# Tuning a nanobody against a DUF3224 domain-containing protein

The target is a DUF3224 domain-containing protein: MTLYRYHLEFDGKVSPQDDMGEQMGIEAEAKVGPGFDAAIGAEGTTAKFACLVMNDMDGSFTLQGEVTLAGGTLAVSTYRPSSLEESPDTTIQHGTAECRIDSGTGSFSGASGIVTFNFTVDEDARFTDLQTGLIFIG

The starting nanobody, numbered sequentially rather than by an antibody scheme: QVQLQESGGGLVQAGGSLRLSCAGSGRTSGIVRWAWFRQAPGKEREFVSSIIKYPKATVYRDSVKGRFTIARDNAANAVYLQMNSLKPEDTAVYYCAALSLRDKKLYWGQGTQVTVSS

Co-folded model of the target and the binder:
Amino acid sequence: MTLYRYHLEFDGKVSPQDDMGEQMGIEAEAKVGPGFDAAIGAEGTTAKFACLVMNDMDGSFTLQGEVTLAGGTLAVSTYRPSSLEESPDTTIQHGTAECRIDSGTGSFSGASGIVTFNFTVDEDARFTDLQTGLIFIG
Amino acid sequence: QVQLQESGGGLVQAGGSLRLSCAGSGRTSGIVRWAWFRQAPGKEREFVSSIIKYPKATVYRDSVKGRFTIARDNAANAVYLQMNSLKPEDTAVYYCAALSLRDKKLYWGQGTQVTVSS
């Protein structure tokens, strides 16, 4: 059993994918800091995150996405209720999500675990996420 | 907790213009999306246009792009639909909708009739 850990700050964009903005697309990147396993990435390399968000009429949402790290990719999806809220700063919306790791490629073949999101979206479509991952192999 | 009231409907000749308004009252601070839908006799309710707060964006049904414009007036807690170059197929009851994240609910107005004669 191998365990990889990461914490990365992703920055990117959100765009509506349908009529009501019920589907939102997100594409974001993070620079890998020092001190992570090579499978996460060497310092200064780029990690990527992309997803489709499906908003519900009750203000909750689900997420299906992919994290790209130096060693491979992780497919992730929400498995618990997630929510968005308007922040005390009304130019910003914030939320959290908890995703399971559904599968992985490369160094992450056979991966399971959790990826968590603590994020904001603003009126200019900027997405910023403090993302953490626990990746179990084997 | 949010009430929506449409106005501005009526009878207009083809090629004409009409401006619909939707005034929100109550606890409107949590509204993050406003939309217009319409329903013609014998048809299902269909999406017309929306305006989204996060990100700030507008979306239009293909058949109304370039003819209809959605706009939000934050101070008035209102949304508008400017309808230009109207066609008989635009005849419908037009409904305002608003999604409140505060209430976790989609609210609907009562509707306003738009009739476009040839």

All structures and binding effects here come from computed models of the complex, not from measurements.

## The CDR3 loop

Round 1 mutates the binder with L101E and K105T, which on this prediction would leave binding about the same. E101 forms a hydrogen bond to target Q93, which leucine only grazes, while position 105 stays at the fringe of target M57. The extra bond brings no evident benefit, so the starting design remains the baseline.

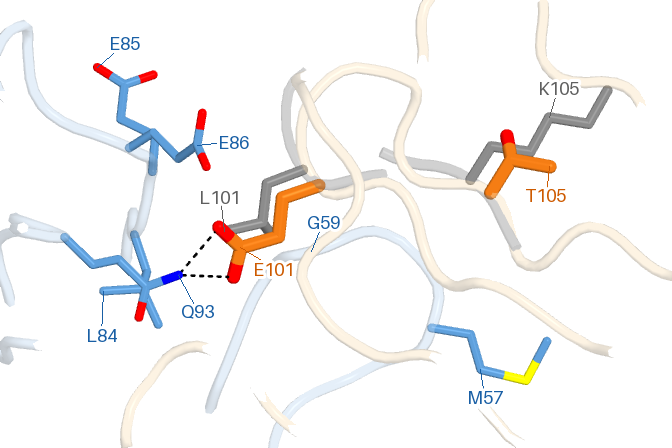
L101E and K105T near target M57, E85 and Q93, with old side chains gray, new ones orange and target residues blue. Dashes in these pictures mark polar contacts in a single prediction; the text follows the consensus of the predictions, so the two can differ.

Where L99F is made, in round 2, predicted affinity climbs sharply. Both side chains rest against target M57, but a broad aromatic ring may cover the flexible, sulfur-containing methionine better. Binder L101 also gains contact with target E85, while binder R33 loses its hydrogen bond to the target's G21 backbone. F99 joins the baseline.

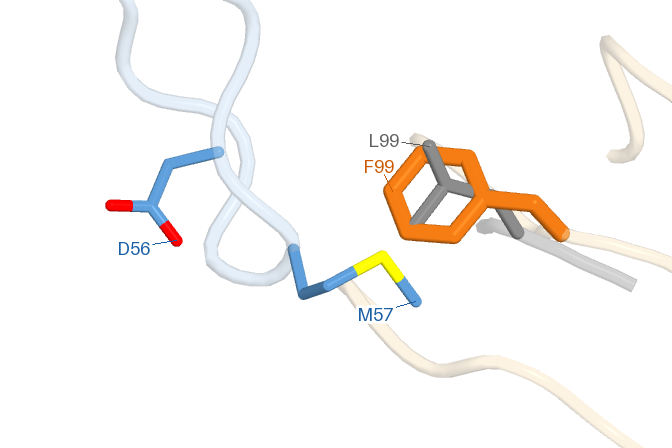
L99F beside target D56 and M57.

## CDR2 and the surrounding contacts

Introduced together in round 3, I52V, F99P and L106T severely impair predicted binding. In the baseline, I52 in CDR2 lies against target P16 and M20, while F99 and L106 in CDR3 meet target M57. The variant cannot be placed reliably, so its contacts are unknown. Shrinking these hydrophobic side chains could be costly, as could proline's constraint on the loop.

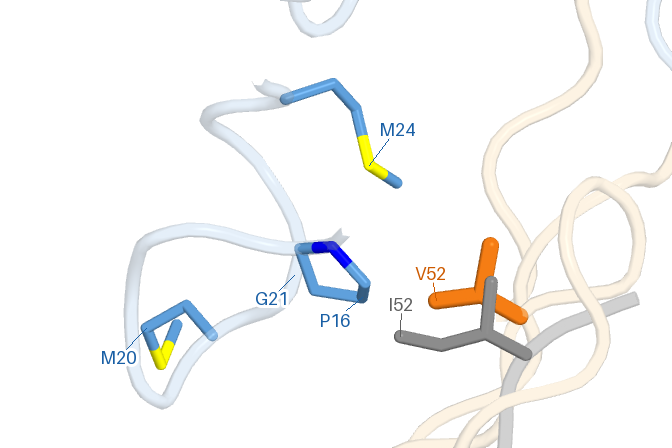
The I52V site, with target P16, M20, G21 and M24.

Round 4's K53Y and Y54F variant is predicted to bind less well. K53 makes a salt bridge to target E86, Y54 hydrogen-bonds to the same residue, and both bond to the target's T90 backbone. These links vanish, although F54 keeps most of the ring's packing. New salt bridges elsewhere apparently fail to compensate, and the baseline stands.

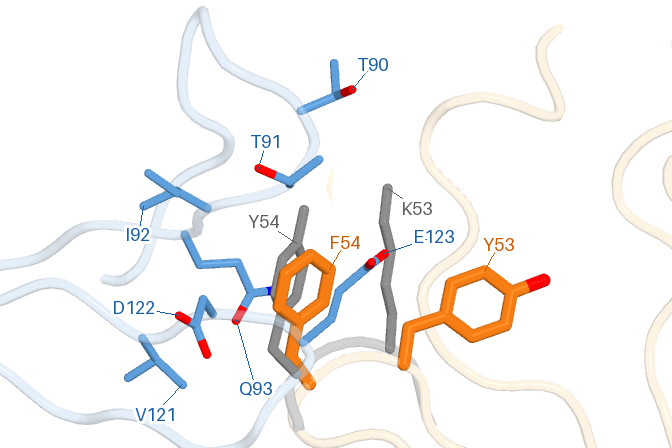
K53Y and Y54F beside target T90 to Q93 and V121 to E123.

Round 5 brings P55W, K56H and L106I, and the modelled outcome is a decline. P55 sits on a nonpolar patch of target V14, P16, M24 and A125. In the variant the whole binder shifts, perhaps to accommodate tryptophan, which reaches target I26, F61 and F119. Position 56 loses its backbone hydrogen bond to target E123, and I106 has no stable partner. None of these mutations is kept.

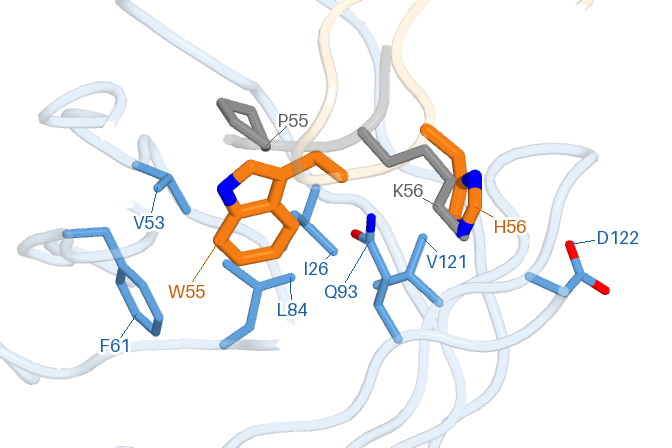
P55W and K56H near target I26, F61, Q93 and V121, with the old binder overlaid on the new pose.

In round 6, the sequence containing K53R is expected to bind more loosely. Arginine keeps the bond to target T90 but forms its salt bridge with target E123 instead of E86. Binder V32 and Y54 also lose hold of E86, suggesting that even a swap that preserves charge can upset a polar network. Lysine stays.

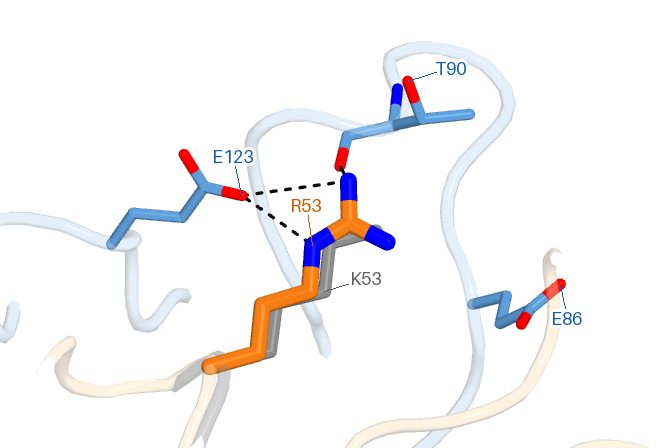
K53R among target E86, T90 and E123.

Round 7 tries I52M, which on this prediction would weaken binding. Methionine retains target P16 but trades target M20 for G21. Binder V32, K53 and Y54 again lose interactions with target E86, so the cost may partly arise away from the mutation itself. The baseline is unchanged.

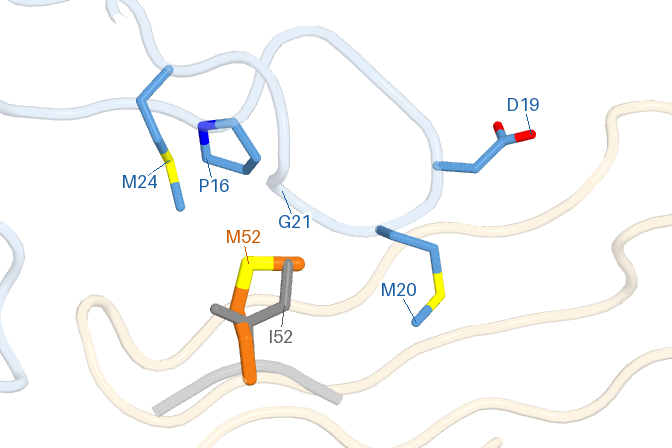
I52M near target P16, M20 and G21.

Where S50V, P55I and L106Y are made, in round 8, computed affinity falls steeply and the set is discarded. No dependable complex emerges to show why. Valine lacks the hydroxyl with which S50 can bond to the target's D19 backbone, but replacing the rigid P55, or enlarging L106 beside target M57, could also contribute.

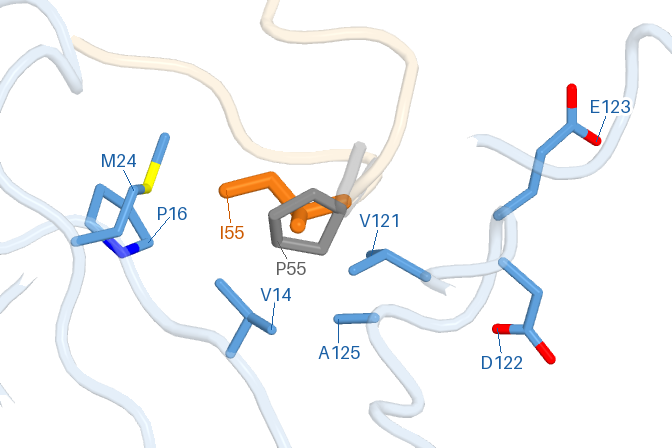
The P55I site, with target V14, P16, M24 and A125.

## CDR1 alongside CDR2

When introduced in round 9, R33V and Y54F improve predicted binding. V33, in CDR1, packs against target M20, whereas arginine bonds to its backbone. F54 gives up tyrosine's hydrogen bonds but stays against target T91, I92 and Q93 and adds V121. Framework F47 also reaches target M20, and binder R102 takes over the salt bridge to target E86 from K53.

Both mutations enter the baseline. Better nonpolar cover for M20 is a plausible reason, though neither is tested alone. With round 4 in mind, Y54F can evidently belong to either a gain or a loss.

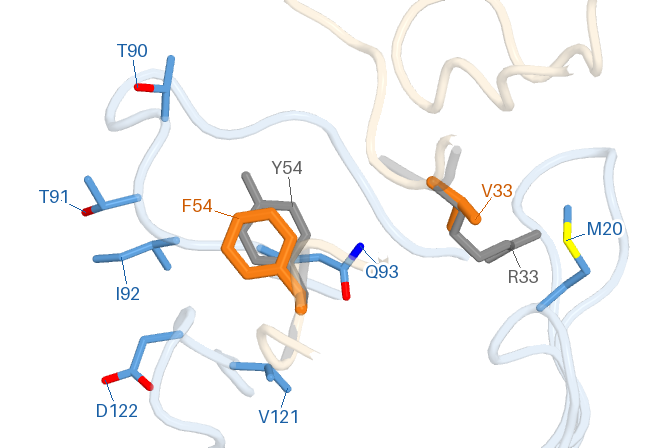
R33V and Y54F with target M20, T91, I92, Q93 and V121.

Round 10 returns to K53R, and predicted binding is essentially unchanged. Arginine again keeps target T90 and adds a salt bridge to target E123. Unlike in round 6, binder positions 53 and 54 have no bonds to target E86 left to lose, which may explain the missing penalty. The baseline keeps K53.

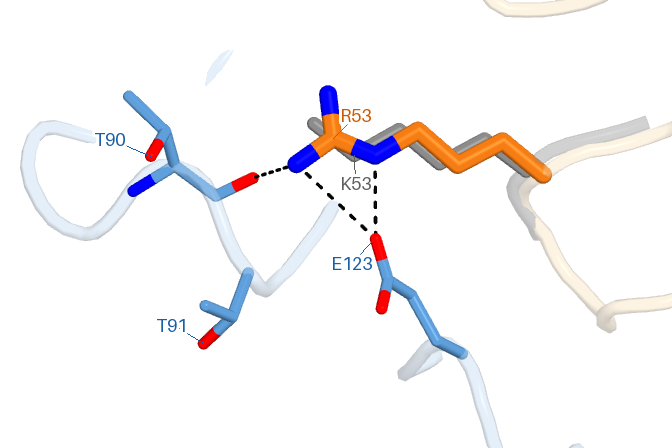
K53R beside target T90, T91 and E123.

Round 11 combines S50H, K53N and K56Q, and the modelled outcome is a large decline. The variant has no trustworthy placement and is dropped. Histidine may crowd the spot where serine meets target D19, and replacing the lysines removes positive charge near target E123. These possibilities cannot be separated here.

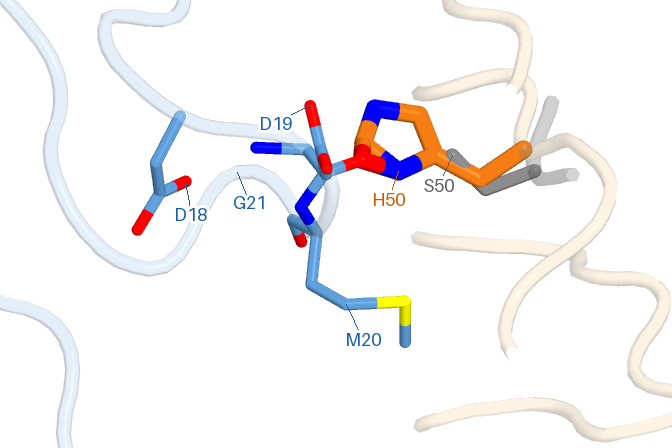
The S50H site beside the target loop from D18 to G21.

## CDR3 and CDR1 near target E86 and M57

In round 12, the sequence containing L101V and R102M is expected to bind less tightly. L101 spans target L84, E85 and Q93, whereas the shorter valine holds only L84. Neutral M102 cannot make arginine's salt bridge and merely brushes target E86. Either loss could matter, and both original residues stay.

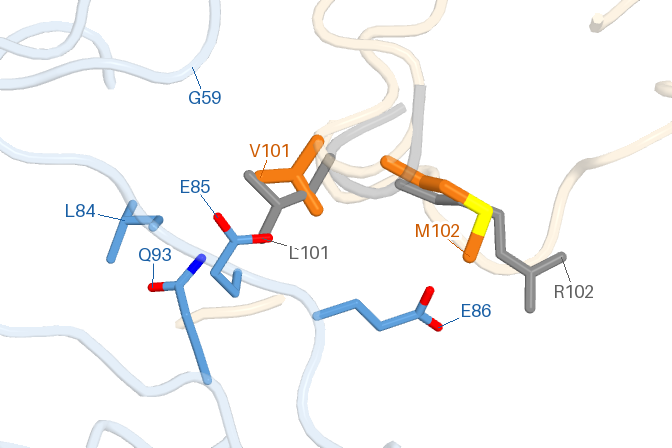
L101V and R102M near target L84, E85, E86 and Q93.

Round 13 makes the reversion F99L, which on this prediction would weaken binding. Both residues contact target M57, so the list of partners does not explain the difference. Still, single mutations in both directions now favor phenylalanine, which is retained.

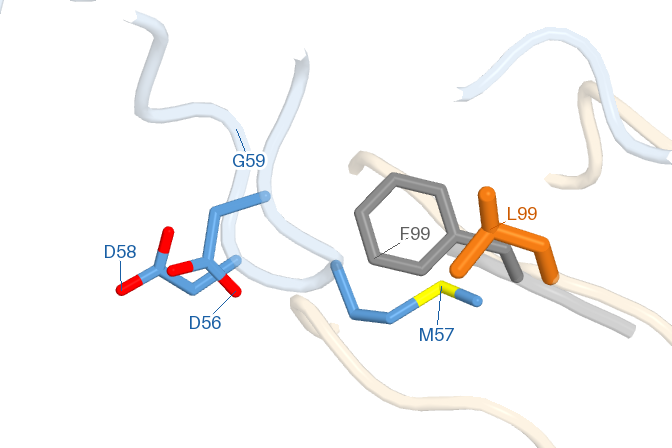
F99L beside target D56 to G59.

Where G30S is made, in round 14, predicted affinity is roughly preserved. Glycine and serine alike only skim target E86, so this CDR1 position seems peripheral. The baseline keeps glycine.

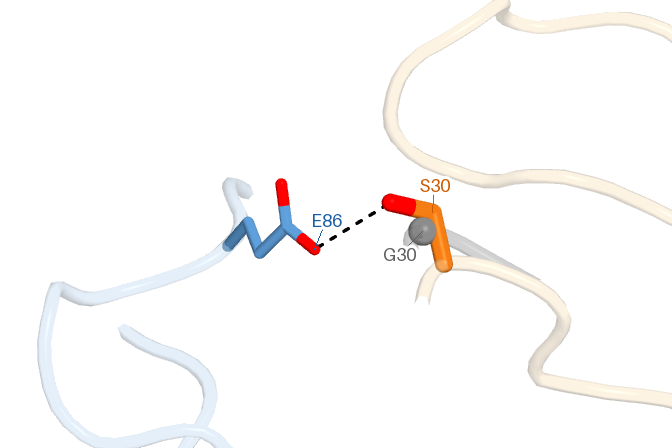
G30S near target E86.

## CDR2 around target P16

Introduced together in round 15, I52M, K53R and A57Y improve predicted binding. M52 keeps target P16 and M20 while adding G21, R53 forms its salt bridge to target E123, and Y57 leans on target P16, which alanine scarcely reaches. In exchange, binder F47 loses target M20, and binder P55 loses target V14 and M24.

Aromatic rings often pair well with proline, making Y57 a tempting explanation, but it is never tested alone. M52 also behaves differently from round 7, where it lets go of M20. All three mutations are carried forward.

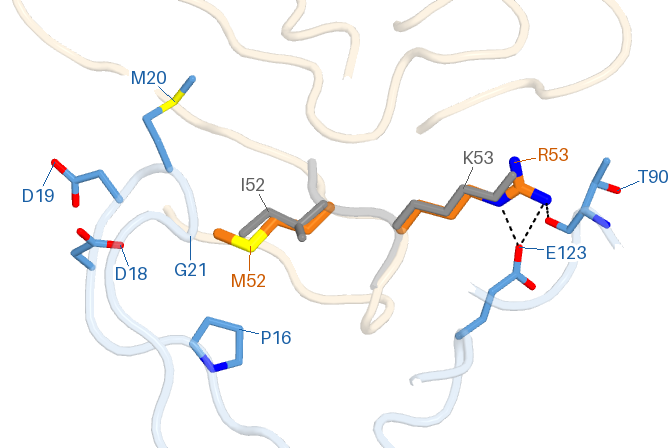
I52M and K53R with target P16, M20, G21, T90 and E123.

## The whole interface

The best design carries R33V, I52M, K53R, Y54F, A57Y and L99F. Its interface is modelled with confidence, and its predicted binding is far better than the starting nanobody's.

Its sequence is: QVQLQESGGGLVQAGGSLRLSCAGSGRTSGIVVWAWFRQAPGKEREFVSSIMRFPKYTVYRDSVKGRFTIARDNAANAVYLQMNSLKPEDTAVYYCAAFSLRDKKLYWGQGTQVTVSS

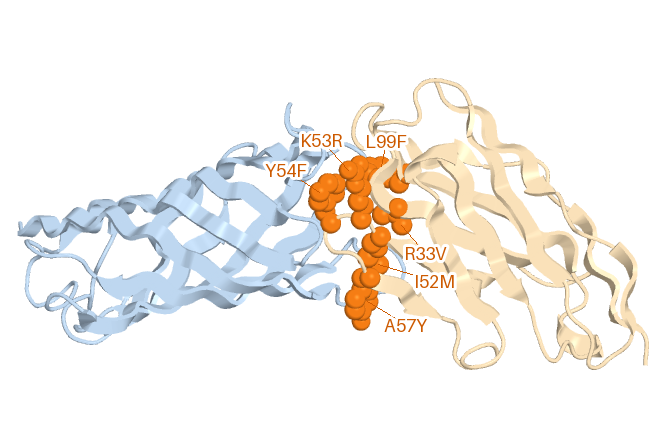
The final complex, with the target pale blue, the binder pale orange and side chains that differ from the start as orange spheres.

## What this target wants from a binder

The predictions favor nonpolar cover for target M57, M20 and P16. The clearest preference is phenylalanine at binder position 99, against M57. Binder V33, M52 and Y57 cover M20 and P16, while F54 lies between the target stretches around I92 and D122, though these four earn their places only in combinations.

Around that packing, the models favor positive charge facing the target's acidic residues: binder R102 at E86, and lysine or arginine at position 53 near E123. The best design also keeps leucine at 101 against target L84 and E85, a small serine at 50 bonded to the target's D19 backbone, proline at 55, and the backbone bond from K56 to target E123.

The predictions argue against shrinking F99, against the tested combinations that put bulkier residues at 50 or 55, and against giving up bonds to target E86 without a replacement. They also favor judging each mutation in context, since I52M and K53R each hurt an earlier baseline yet both belong to the best design.